The target is a bacterial DinB family protein: MEKLKTFEELVDEANKWELYGKLVEQLNKDLALANVDLEFDSEVLPTSLKLLLHEEVHRLIQHKFMDYLNLLYIVDVSEEKIKQLDGNDTLQLSENVMFLILKREWQKVYYRNKFSS

The starting design is a 71-residue minibinder: SIEEMIREIERLLREVSAVASPSARESIDEVRREFEALLPEGLTPRQAAEKSEALRRYLRILEEEARKAAQ

Folding the sequences together gives this model.
């Protein structure tokens, strides 16, 4: 979990456990709870997921900042981890935030799968 | 249609590449690779449409970033 450093590694891990679809479902649930108008098919291509989620996070940071903060709250992204990010390059910032969101969503899915049977 | 979206992606990719900041170059290269792979990947029509829309929307934020860098 903490060793996942890239989007590609996270997707590979989710596929290893056959939980990629559950990761997408968890993400959709939290996006809907945050009133973000973005919903993925459970079979969404990882590349499509990456591009669309990155674009959405970038848009929220730039144009709907309160919705962005609410999304972070709903997903439960660590405020300390957000504060450690370099905010000087908005494109890079939104990519790093996207990855923190996905890590937290994956943690929720992984934990649920491990302790529910 | 997919064809219309592909043409828009080609146009956006040219426009963004012409004005992009150095910091956006890696992102543009990634988009170019994914666009060039769009048809050979054996995607379903739905997957191709989804990926095309993702590429188009992502290119628009690269365009927005390029405009900010030019100010």
């Amino acid at each position: 979990m903490e060793k996942l450093k890239t989007f590609e590694e996270l997707v590979d891990e989710a596929n290893k456990w056959e939980l990629y679809g559950k990761l997408v479902e968890q993400l959709n649930k939290d996006l809907a709870l945050a009133n973000v108008d973005l919903e993925f098919d459970s079979e969404v291509l990882p590349t499509s997921l990456k591009l669309l989620l990155h674009e959405e996070v970038h848009r929220l940071i730039q144009h709907k900042f309160m919705d962005y903060l609410n999304l972070l709250y709903i997903v439960d992204v660590s405020e300390e981890k957000i504060k450690q990010l370099d905010g000087n390059d908005t494109l890079q910032l939104s990519e790093n935030v996207m990855f923190l969101i996905l890590k937290r969503e994956w943690q929720k899915v992984y934990y649920r799968n491990k302790f529910s049977s | 249609s997919i064809e219309e979206m592909i043409r828009e992606i080609e146009r956006l990719l040219r426009e963004v590449s012409a004005v992009a900041s150095p910091s956006a170059r890696e992102s543009i290269d990634e988009v170019r690779r994914e666009f060039e792979a769009l048809l050979p990947e054996g995607l379903t029509p739905r997957q191709a449409a989804e990926k095309s829309e993702a590429l188009r929307r992502y290119l628009r934020i690269l365009e927005e970033e390029a405009r900010k860098a030019a100010q």

The site is mostly helical. The target's Leu45, Leu51, Leu52 and Leu91 offer hydrophobic surface, interspersed with polar residues such as Ser48, His54, Glu55 and His58. The binder meets them mainly with helix 3, helped by helix 2.

All structures and binding effects here are computed, not measured. Each round makes one mutation in the template, the best design so far.

## Round 1: Ala54 to Tyr

Can helix 3 take Tyr in place of Ala54? The mutant is predicted to bind far worse. Alanine nestles against the target's Ser48, Leu51 and Leu52, whereas the tyrosine version cannot be placed reliably. The ring probably has no room.

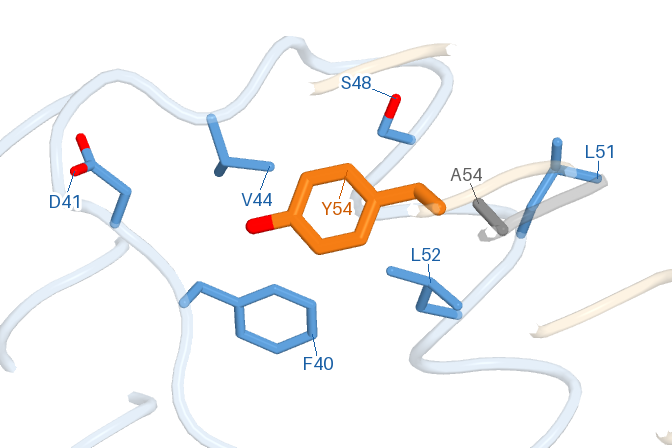
Ala54 (gray) to Tyr (orange), with target residues including Ser48, Leu51 and Leu52 in blue. The close-ups each come from a single predicted structure, whose polar contacts are dashed; the text follows the consensus of the predictions, so the two can differ.

## Round 2: Ile61 to Leu

What does changing Ile61 to Leu do, further along helix 3? It is expected to help, and this design becomes the template. Leucine keeps the contacts with the target's Glu55 and His58 and also reaches its Leu91, perhaps because it branches further from the backbone. The binder's Glu65 gains a hydrogen bond to target Thr90, while its Glu64 loses one to target His63.

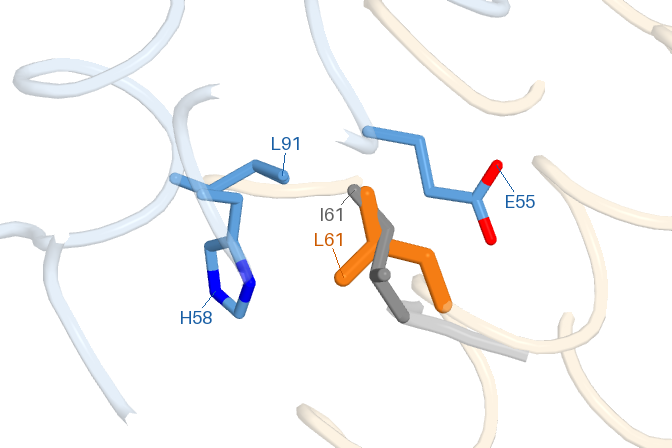
Ile61 to Leu, beside the target's Glu55, His58 and Leu91.

## Round 3: Leu62 to Lys

How does the neighboring Leu62 fare as Lys? It comes out behind in the prediction. Contact with the target's Leu91 disappears and the binder shifts. A charged side chain is likely a poor partner for that hydrophobic spot.

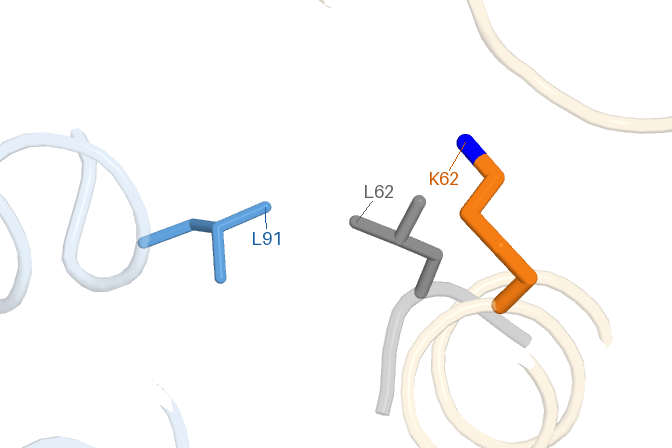
Leu62 to Lys, with the target's Leu91.

## Round 4: Ser21 to Pro

Does Ser21 to Pro, in a binder loop, make a difference? Predicted binding is about the same, so serine stays. Neither residue makes lasting contact with the target.

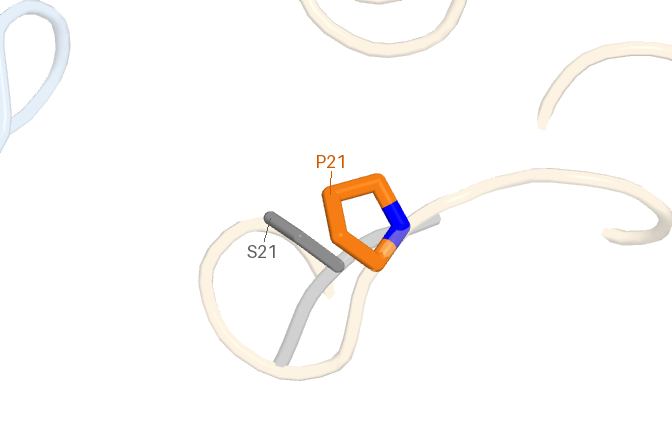
Ser21 to Pro, with no target residue close enough to show.

## Round 5: Arg57 to His

What about Arg57 to His on helix 3? This is expected to be a weaker binder. Arginine lies against the target's Leu52 and forms a salt bridge with its Glu55. Histidine, shorter and mostly neutral, only grazes them, a loss that seems to outweigh any relief from repulsion by target Arg59.

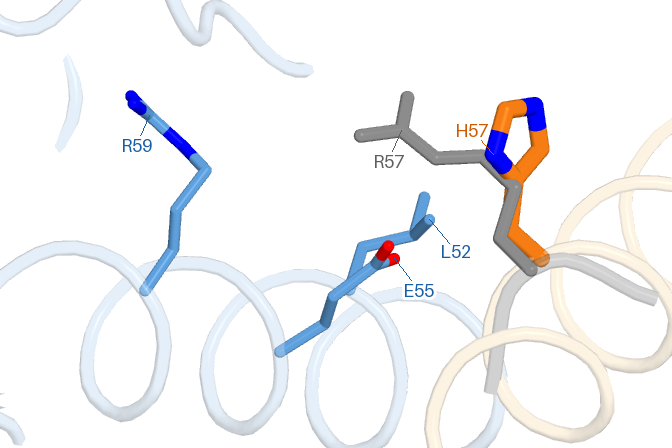
Arg57 to His, near the target's Leu52, Glu55 and Arg59.

## Round 6: Glu50 to Arg

What if Glu50 on helix 3 becomes Arg? The charge reversal is expected to hurt badly. Glutamate rests on the target's Val44 and hydrogen bonds to its Ser48 and the backbone of its Leu45. With arginine, no reliable bound arrangement emerges, so either charge or bulk could be responsible.

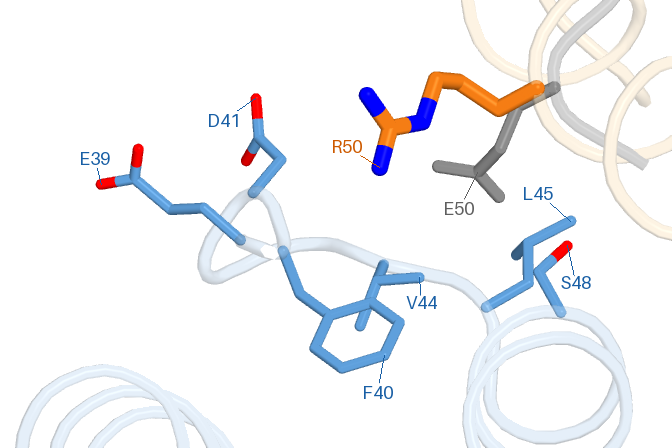
Glu50 to Arg, with target residues including Asp41, Val44, Leu45 and Ser48.

## Round 7: Glu50 to Asn

And if Glu50 becomes a neutral Asn? The design is predicted to bind worse. Asparagine merely brushes the target's Val44, Ser48 and Leu52. Both the hydrogen bonds and the negative charge are gone, and this round cannot separate their effects.

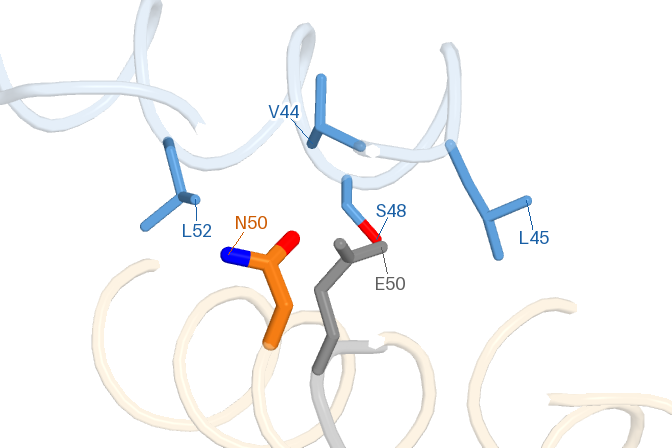
Glu50 to Asn, beside the target's Val44, Leu45, Ser48 and Leu52.

## Round 8: Tyr58 to Leu

How does Tyr58 to Leu play out in the middle of helix 3? It falls far behind in the prediction. Tyrosine covers the target's Leu51 and His54 and hydrogen bonds to that histidine. Leucine cannot form the bond and hardly reaches either residue, which probably explains the drop.

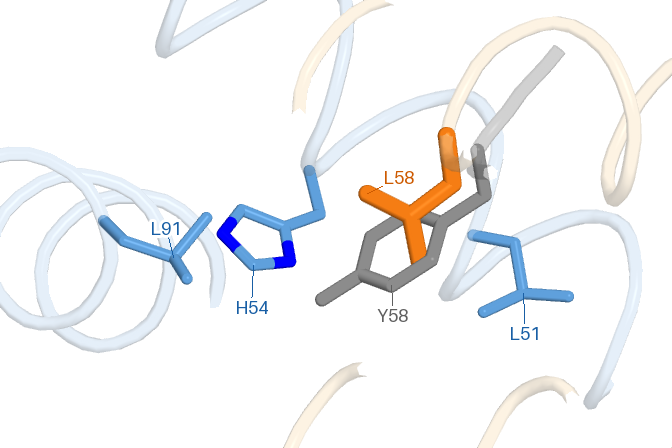
Tyr58 to Leu, with the target's Leu51, His54 and Leu91.

## Round 9: Ala54 to Val

Does Val suit the place of Ala54? The result is expected to be a much weaker binder. Valine touches the same target residues, Ser48, Leu51 and Leu52, but other contacts vanish, including the salt bridge from binder Arg46 to target Asp41. As with tyrosine, added bulk seems to keep the helix from seating.

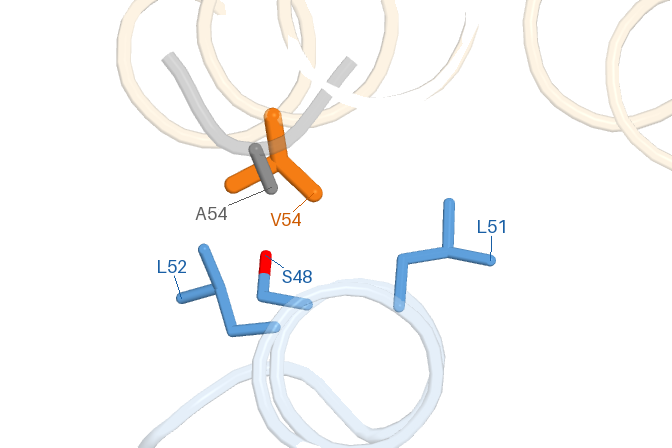
Ala54 to Val, against the target's Ser48, Leu51 and Leu52.

## Round 10: Glu34 to Val

Over on helix 2, what comes of Glu34 to Val? The mutation is expected to hurt. Valine keeps the contact with target Thr47 and adds target Leu51, but the binder's Glu50 loses its hold on target Leu45 and Ser48. The new packing may come at the expense of the fit nearby.

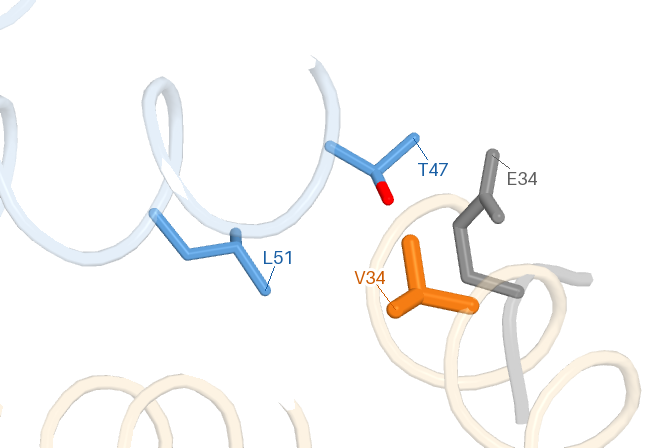
Glu34 to Val, with the target's Thr47 and Leu51.

## Round 11: Glu65 to Tyr

What happens when Glu65, late in helix 3, becomes Tyr? Predicted binding is far worse. Glutamate hydrogen bonds to the target's His58 and Thr90. Tyrosine instead leans on target His58 and Leu91 and bonds to target Asp89, while the binder's distant Glu50 loses contacts. The ring may nudge the whole helix.

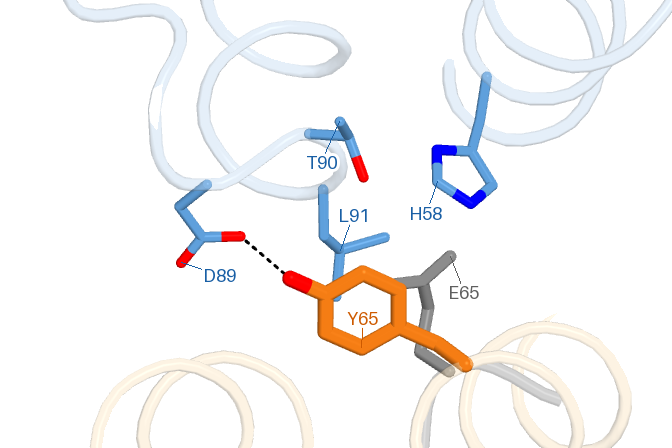
Glu65 to Tyr, among the target's His58, Asp89, Thr90 and Leu91.

## Round 12: Leu62 to Val

Can Val stand in for Leu62? It comes out well behind the template in the prediction, a large loss. Valine is hydrophobic but shorter, and only skims the target's Leu91, where leucine sits firmly. Together with the lysine result, this suggests the position needs both reach and a nonpolar tip.

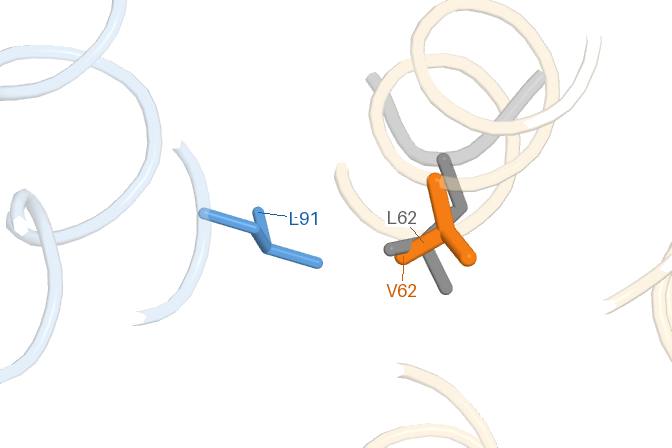
Leu62 to Val, next to the target's Leu91.

## Round 13: Glu50 to Asp

What does shortening Glu50 to Asp do? The prediction is essentially level, and the template keeps glutamate. Aspartate loses the hydrogen bonds to the target's Leu45 and Ser48 and makes only glancing contact. Since similarly sized asparagine does worse, negative charge appears to matter more than those bonds, though the contacts do not show why.

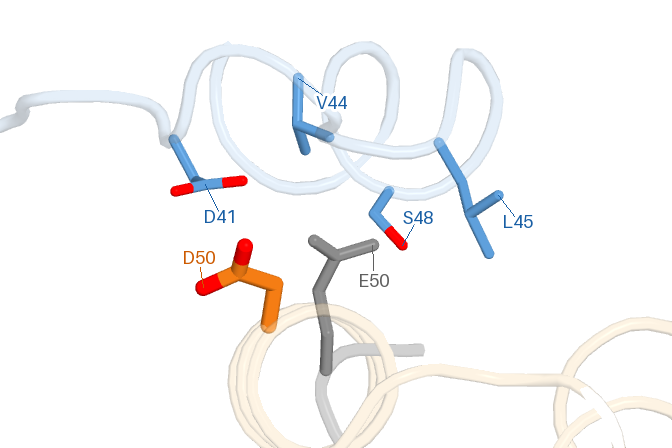
Glu50 to Asp, near the target's Asp41, Val44, Leu45 and Ser48.

## Round 14: Tyr58 to Trp

How does Trp compare with Tyr58? It is predicted to bind far worse. Tryptophan spreads across the target's Leu51, His54, Glu55 and Leu91, but trades the hydrogen bond to His54 for one to the Leu51 backbone. Both replacements lose the histidine bond, so tyrosine's particular shape and hydroxyl probably matter.

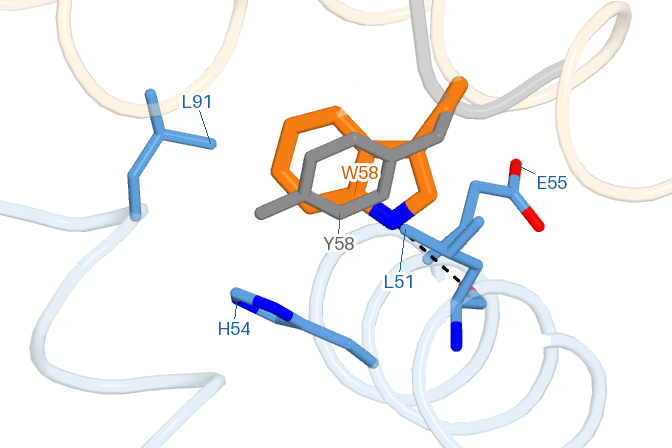
Tyr58 to Trp, with the target's Leu51, His54, Glu55 and Leu91.

## Round 15: Lys51 to Leu

What follows from Lys51 to Leu on helix 3? This is expected to be a stronger binder, and it becomes the template. Lysine lies against the target's Leu45 and Thr47, while leucine only lightly touches target Thr47, Ser48 and Leu51. The benefit may be indirect, through helix 2: binder Val31 now meets target Thr47 and Leu51, and binder Ser27 hydrogen bonds to target Glu95.

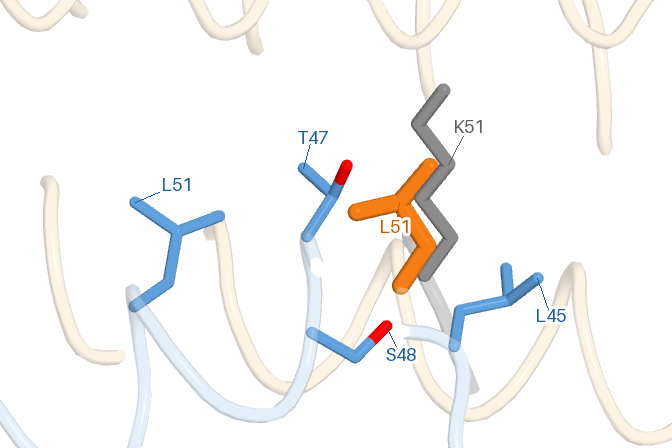
Binder Lys51 to Leu, with the target's Leu45, Thr47, Ser48 and Leu51.

## Round 16: Val16 to Ala

Does trimming Val16 to Ala in helix 1 matter? Predicted binding hardly moves, and valine stays. Neither side chain engages the target, although the contact between binder Leu62 and target Leu91 drops out.

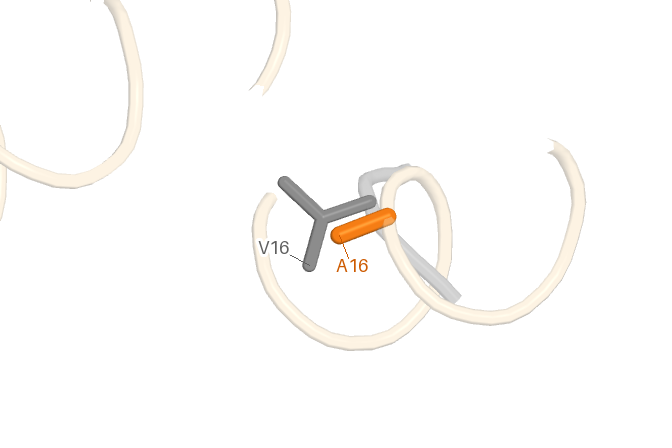
Val16 to Ala, with no target residue in range.

## Round 17: Glu36 to Asp

What is the effect of Glu36 to Asp in helix 2? The two designs are expected to bind about equally, so the template stands. Neither acid has a stable contact with the target.

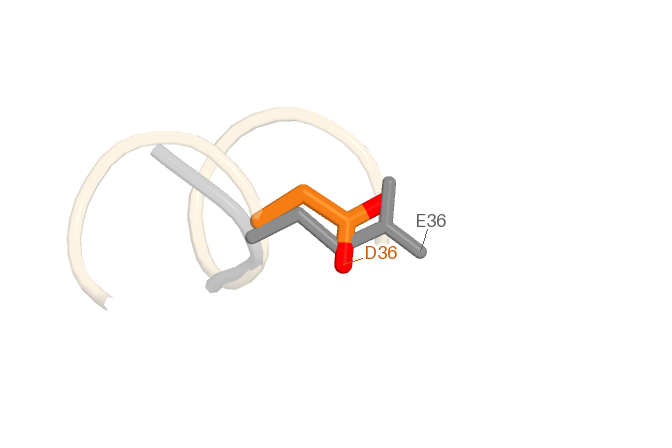
Glu36 to Asp, with no target residue near enough to draw.

## What this target wants

The best design carries Ile61 to Leu and Lys51 to Leu, and is predicted to bind far better than the start: SIEEMIREIERLLREVSAVASPSARESIDEVRREFEALLPEGLTPRQAAELSEALRRYLRLLEEEARKAAQ

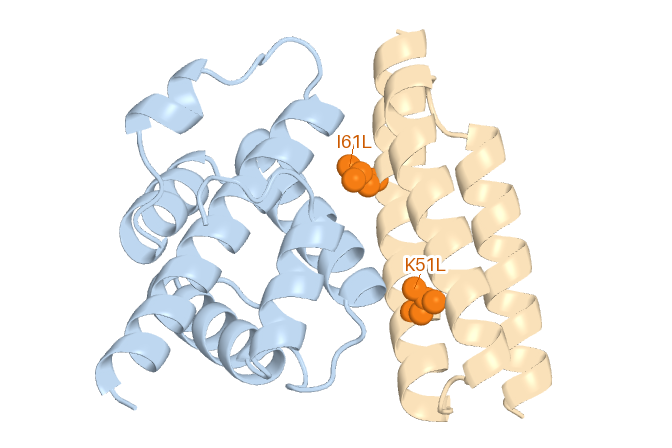
The final complex, with the target pale blue, the binder pale orange and the binder's mutated Leu51 and Leu61 as orange spheres.

The predictions favor a closely seated helix 3. At its center, they call for a tiny Ala54 against the target's Ser48, Leu51 and Leu52, and for Tyr58 bonded to target His54. Leucine is preferred at binder positions 61 and 62, within reach of target Leu91, and at binder position 51, where it may let helix 2 engage.

Around that core, the favored binder has an acid at 50, Glu34 beside target Thr47, a long Arg57 by target Glu55, and Glu65 bonded to target His58 and Thr90. The mutations at binder positions 16, 21 and 36, off the interface, make little predicted difference.

The changes the predictions discourage are bulk at 54, a neutral or positive residue at 50, a shorter or charged one at 62, and replacing Tyr58. Extra contact alone is a poor guide: Val34, Trp58 and Tyr65 each touch more of the target, yet all are expected to weaken binding.